The target is calpastatin.

Target sequence: MKSASDPFDLKRFVYAQAPVYRSVVEELRAGRKRGHWMWFVFPQLRGLGSSPLAVRYGISSLEEAQAYLQHDLLGPRLHECTGLVNQVQGRSIEEIFGPPDDLKLCSSMTLFARATDANQDFVALLAKYYGGGEDRRTVALLAVT

Starting binder: MSEEDERRIAELMYELWALMPDGEFLDPYYAEMAGVDASDYYDPERDRRMQELIDMIAELLDQ

All structures and binding effects described here are computed predictions, not measurements.

Problem: Binder M20 sits in the loop after helix 1, against target H36, W39 and L53, with a backbone hydrogen bond to H36. What does M20I do?

Solution: This mutant is expected to be a stronger binder and becomes the parent, the design on which further replacements are made. I20 touches the same residues without the hydrogen bond. Its branched side chain may steady the loop.

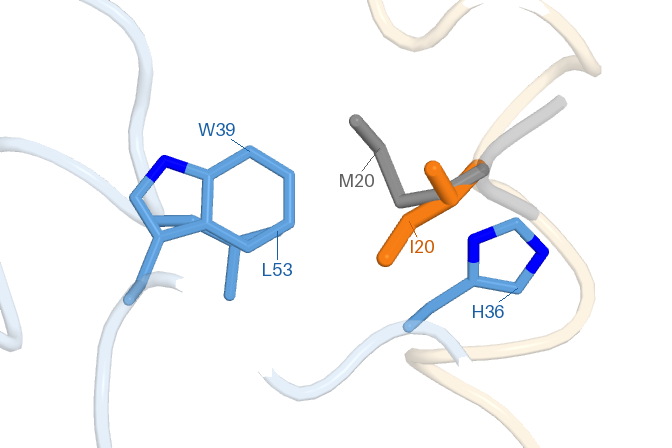
M20I beside target H36, W39 and L53, with the old side chain gray, the new one orange and target residues blue. Each close-up shows one of several predicted models, with close polar atoms joined by dashes; the discussion ignores those that don't recur across predictions.

Problem: Binder D27, in the same loop, touches target G49 and hydrogen-bonds to the S50 and S51 backbone and the S51 side chain. How does D27M fare?

Solution: A far weaker binder is expected, so D27 stays. The mutant cannot be placed reliably on the target, probably because methionine cannot reproduce aspartate's hydrogen bonds.

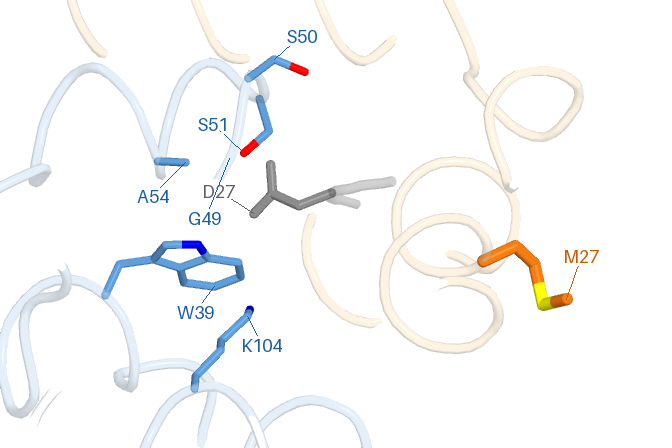
D27M laid onto the parent's pose, near target G49, S50 and S51.

Problem: On binder helix 3, I54 rests against target P52 and R56. Does I54L make a difference?

Solution: Predicted binding is about the same, and the parent keeps I54. Leucine also reaches target L53, but these equally sized hydrophobic side chains seem to serve equally well.

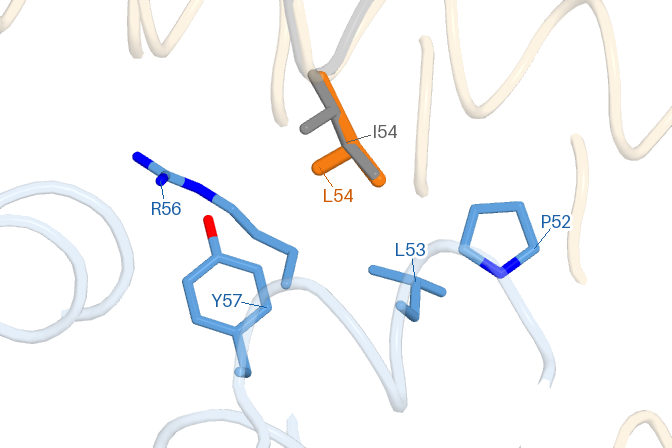
I54L with target P52, L53 and R56.

Problem: The binder's loop residue L26 leans on target W39. What happens with L26K?

Solution: The mutant is expected to bind about as well and is not kept. K26 lies against target S51, and binder Y14 gains a hydrogen bond to the target P19 backbone while binder D27 loses one to S51. These changes may cancel out.

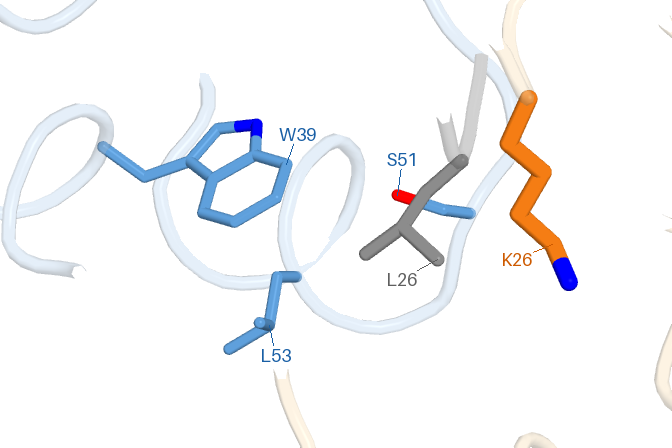
L26K near target W39, S51 and L53.

Problem: Next door, binder F25 covers target P99 and P100. What is the effect of F25E?

Solution: Expect a weaker binder, so F25 remains. Glutamate keeps P100 and forms a salt bridge with target K104, but loses P99 and sits near the negative charge of target D101. An aromatic face probably suits the proline rings better.

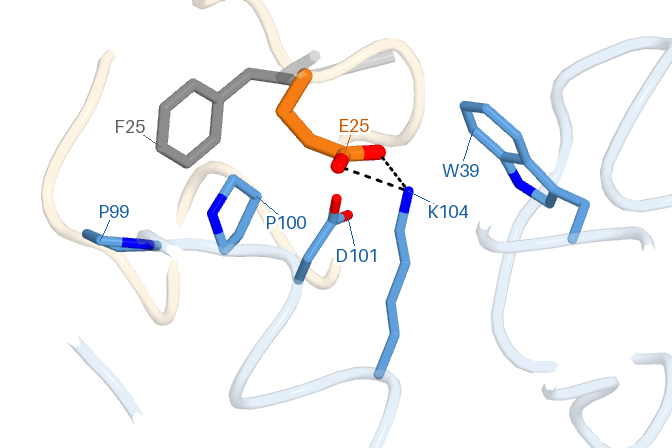
F25E among target P99, P100, D101 and K104.

Problem: Binder P28, in helix 2, only grazes target S50. What comes of P28E?

Solution: A stronger binder is expected, and P28E joins the parent. Glutamate makes no lasting contact with the target in this mutant, so the contacts leave the gain unexplained.

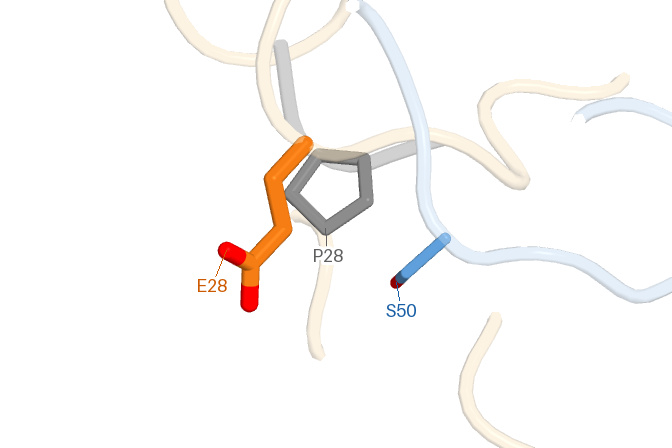
P28E beside target S50.

Problem: W17 on binder helix 1 meets target P19, V20 and F40, while binder loop residue P21 just brushes target H36. How does W17K/P21I compare with the parent?

Solution: The pair is expected to make a much weaker binder and is dropped. K17 loses F40, binder Y14 loses P19, and I21 remains marginal. Placing a charge on a hydrophobic patch is a plausible cause, though the replacements are not tested separately.

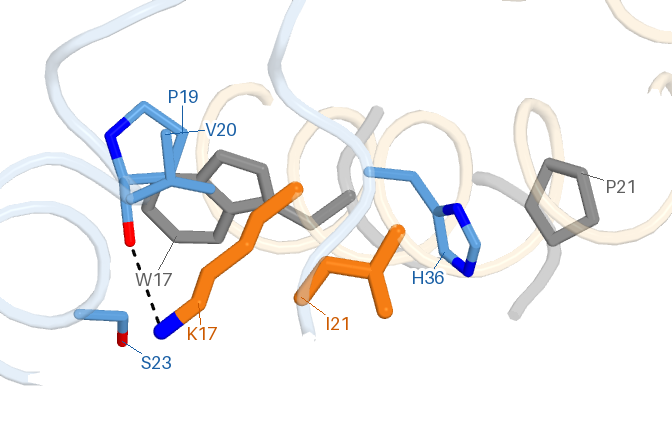
W17K/P21I near target P19, V20 and H36, with the parent laid onto the mutant's pose.

Problem: Binder D27 hydrogen-bonds to the target loop at S50 and S51. What if it becomes a longer, neutral amide, as in D27Q?

Solution: This mutant is predicted to be a far weaker binder, and the parent stands. No dependable bound arrangement emerges. Polarity alone seems insufficient without aspartate's length and charge.

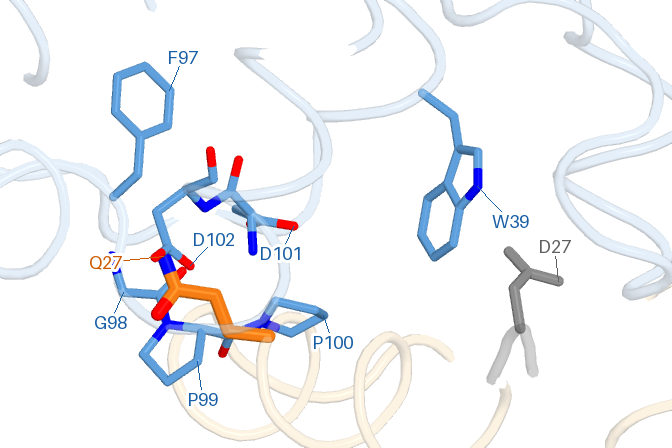
D27Q laid onto the parent's pose, with target W39, P99, P100 and D101.

Problem: M33 in binder helix 2 touches target L103. What does M33I change?

Solution: Expected binding hardly moves, so M33 stays. Isoleucine still meets L103, apparently doing the same hydrophobic job. Elsewhere, binder W17 trades target P19 and F40 for G35 and H36.

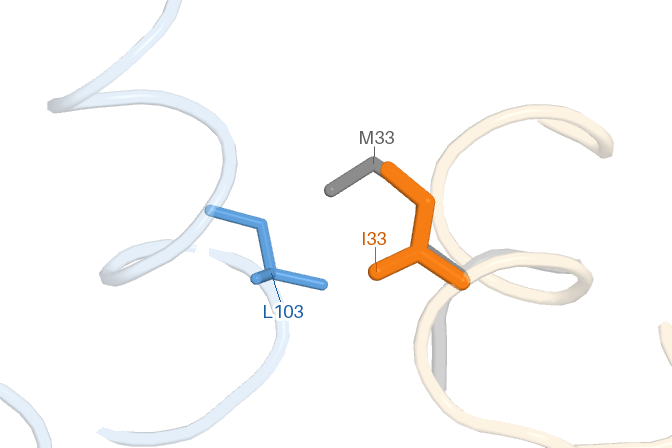
M33I against target L103.

Problem: Near the end of binder helix 3, L61 contacts target Y15. How does L61F turn out?

Solution: The prediction is a weaker binder, and L61 is retained. Phenylalanine keeps Y15 and adds target K11 and R12, so lost contacts do not explain the result. The bulkier ring may fit less comfortably.

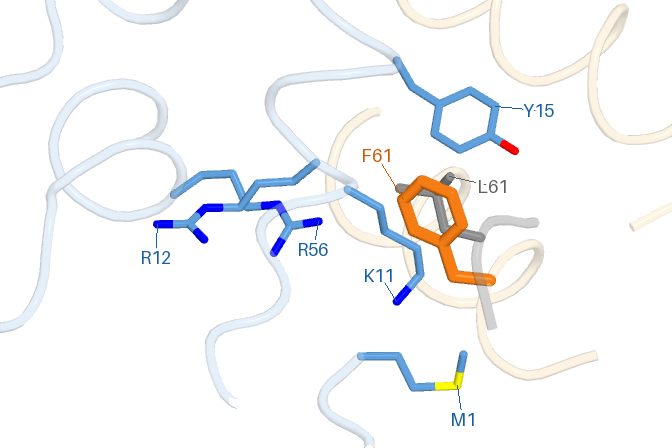
L61F with target K11, R12 and Y15.

Problem: E6, on binder helix 1, also lies against target Y15. What follows from E6W?

Solution: It is expected to be a weaker binder and is set aside. Tryptophan touches both Y15 and target A18, which offers no clear explanation. The position may simply suit a polar, helix-friendly residue.

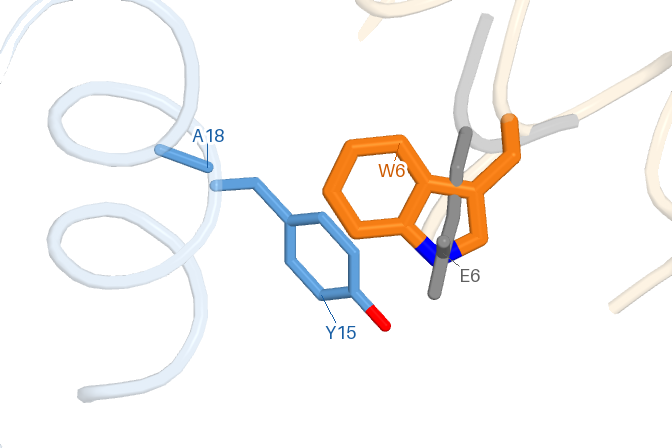
E6W beside target Y15 and A18.

Problem: Binder I54 sits against target P52 and R56. What does the small, polar side chain of I54S do there?

Solution: Binding is predicted to be far weaker, so I54 stays. Serine loses P52 and scarcely reaches R56. Since leucine is tolerated, the site probably needs hydrophobic bulk more than one exact shape.

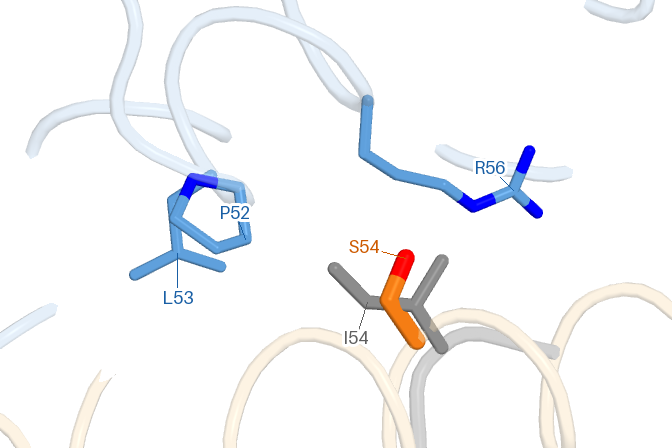
I54S near target P52, L53 and R56.

Problem: On binder helix 1, M13 contacts target A16 and F40, and W17 contacts target P19, V20 and F40. Where does M13W/W17F land?

Solution: A much weaker binder is expected, and neither replacement is kept. W13 adds target Y57, but F17 holds only F40, and binder E6, Y14 and L16 lose target Y15, P19 and L53, respectively. Redistributing the bulk may shift the helix, though neither replacement can be blamed alone.

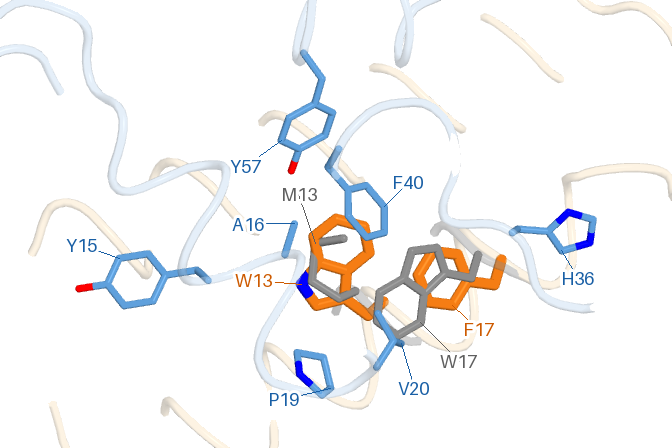
M13W/W17F with target A16, P19, V20, F40 and Y57.

Problem: D27N keeps the size of the binder aspartate that bonds to target S50 and S51, but removes its charge. What is the result?

Solution: This mutant is expected to be a weaker binder, leaving the parent unchanged. Asparagine still touches target G49 and bonds to the target L48 backbone, but loses both serines. The carboxylate seems important for holding them.

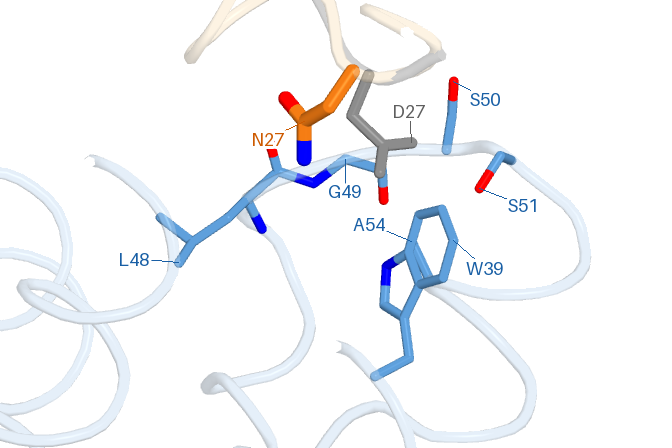
D27N beside target L48, G49, S50 and S51.

Problem: Binder W17 spans target P19, V20 and F40. How does W17M fare?

Solution: It is expected to give a stronger binder and is carried forward. M17 contacts target V20, H36 and F40, while binder Y14 gains V20 and binder Y30 hydrogen-bonds to target Q44. A flexible hydrophobic chain may let its neighbors settle better than a rigid ring does.

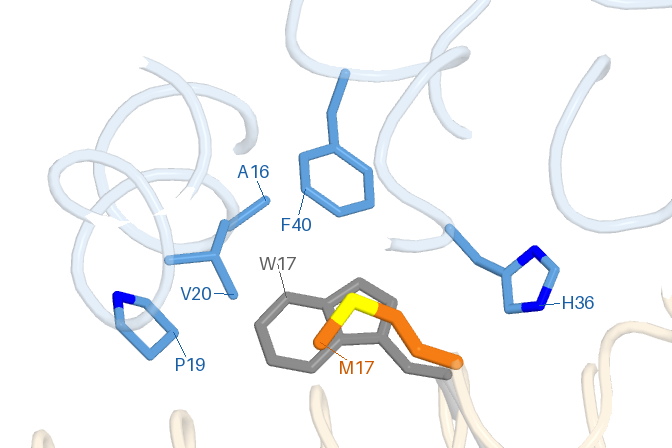
W17M among target P19, V20, H36 and F40.

Problem: In this parent, binder D27 hydrogen-bonds to target W39 as well as S50 and S51. What does D27A do?

Solution: Expect a far weaker binder, so aspartate remains. The mutant's position on the target is uncertain, likely because a methyl group supplies none of those side-chain bonds.

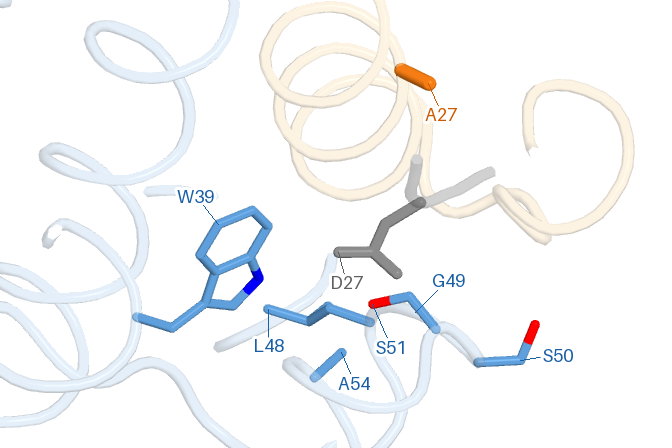
D27A laid onto the parent's pose, near target W39, G49, S50 and S51.

Problem: Binder loop residue E24 touches target W39 and P100 and pairs with K104, close to the like-charged D101. Binder M33 rests on target L103. What is the effect of E24W/M33L?

Solution: The mutant is expected to be a stronger binder, and both replacements are kept. W24 lies on W39, and L33 keeps L103. Binder D27 gains a salt bridge to K104, binder Y29 gains a backbone hydrogen bond with target L48, and binder L26 moves from W39 to target S51. Relieving repulsion near D101 may help, but neither replacement is tested alone.

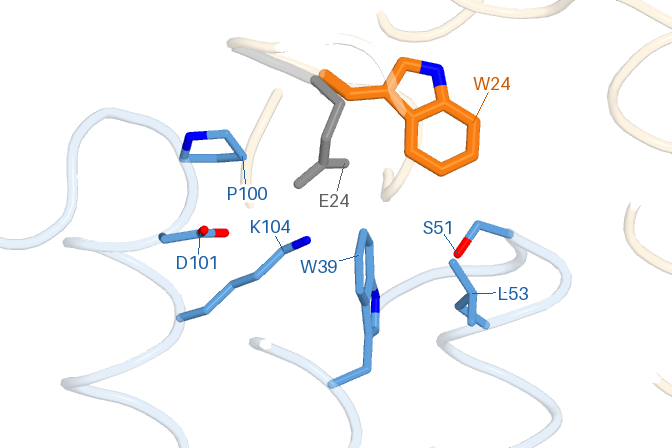
E24W with target W39, P100, D101 and K104.

The best design carries W17M/M20I/E24W/P28E/M33L. It has a confidently modelled interface and is expected to be a far stronger binder than the start.

Its sequence: MSEEDERRIAELMYELMALIPDGWFLDEYYAELAGVDASDYYDPERDRRMQELIDMIAELLDQ

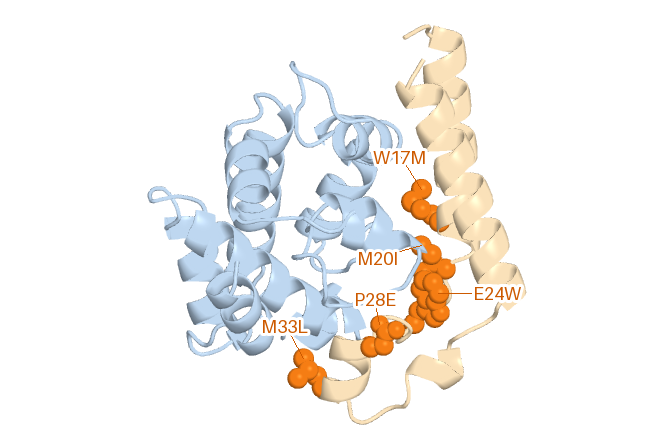
The whole final complex, with the target pale blue, the binder pale orange and side chains that differ from the start as orange spheres.

For this target, the predictions favor aspartate at binder position 27, bonded to the target loop at S50 and S51. Even asparagine is predicted to weaken binding, and methionine, glutamine and alanine do so far more.

They also favor moderately sized hydrophobic side chains on the binder: M13 and M17 around target F40, I20 by target H36 and W39, isoleucine or leucine at 54 against target P52 and R56, and L61 on target Y15. Binder position 33 accepts methionine, isoleucine or leucine against target L103. Aromatic F25 suits target P99 and P100, while the binder's unvaried Y29 and Y30 hydrogen-bond to target D135 and S107. Binder E28 is favored, as is W24 together with L33.

The replacements to avoid, by these predictions, are glutamate at 25, serine at 54, large rings at 6 or 61, and the pairs W17K/P21I and M13W/W17F. Touching more of the target does not by itself make a stronger predicted binder.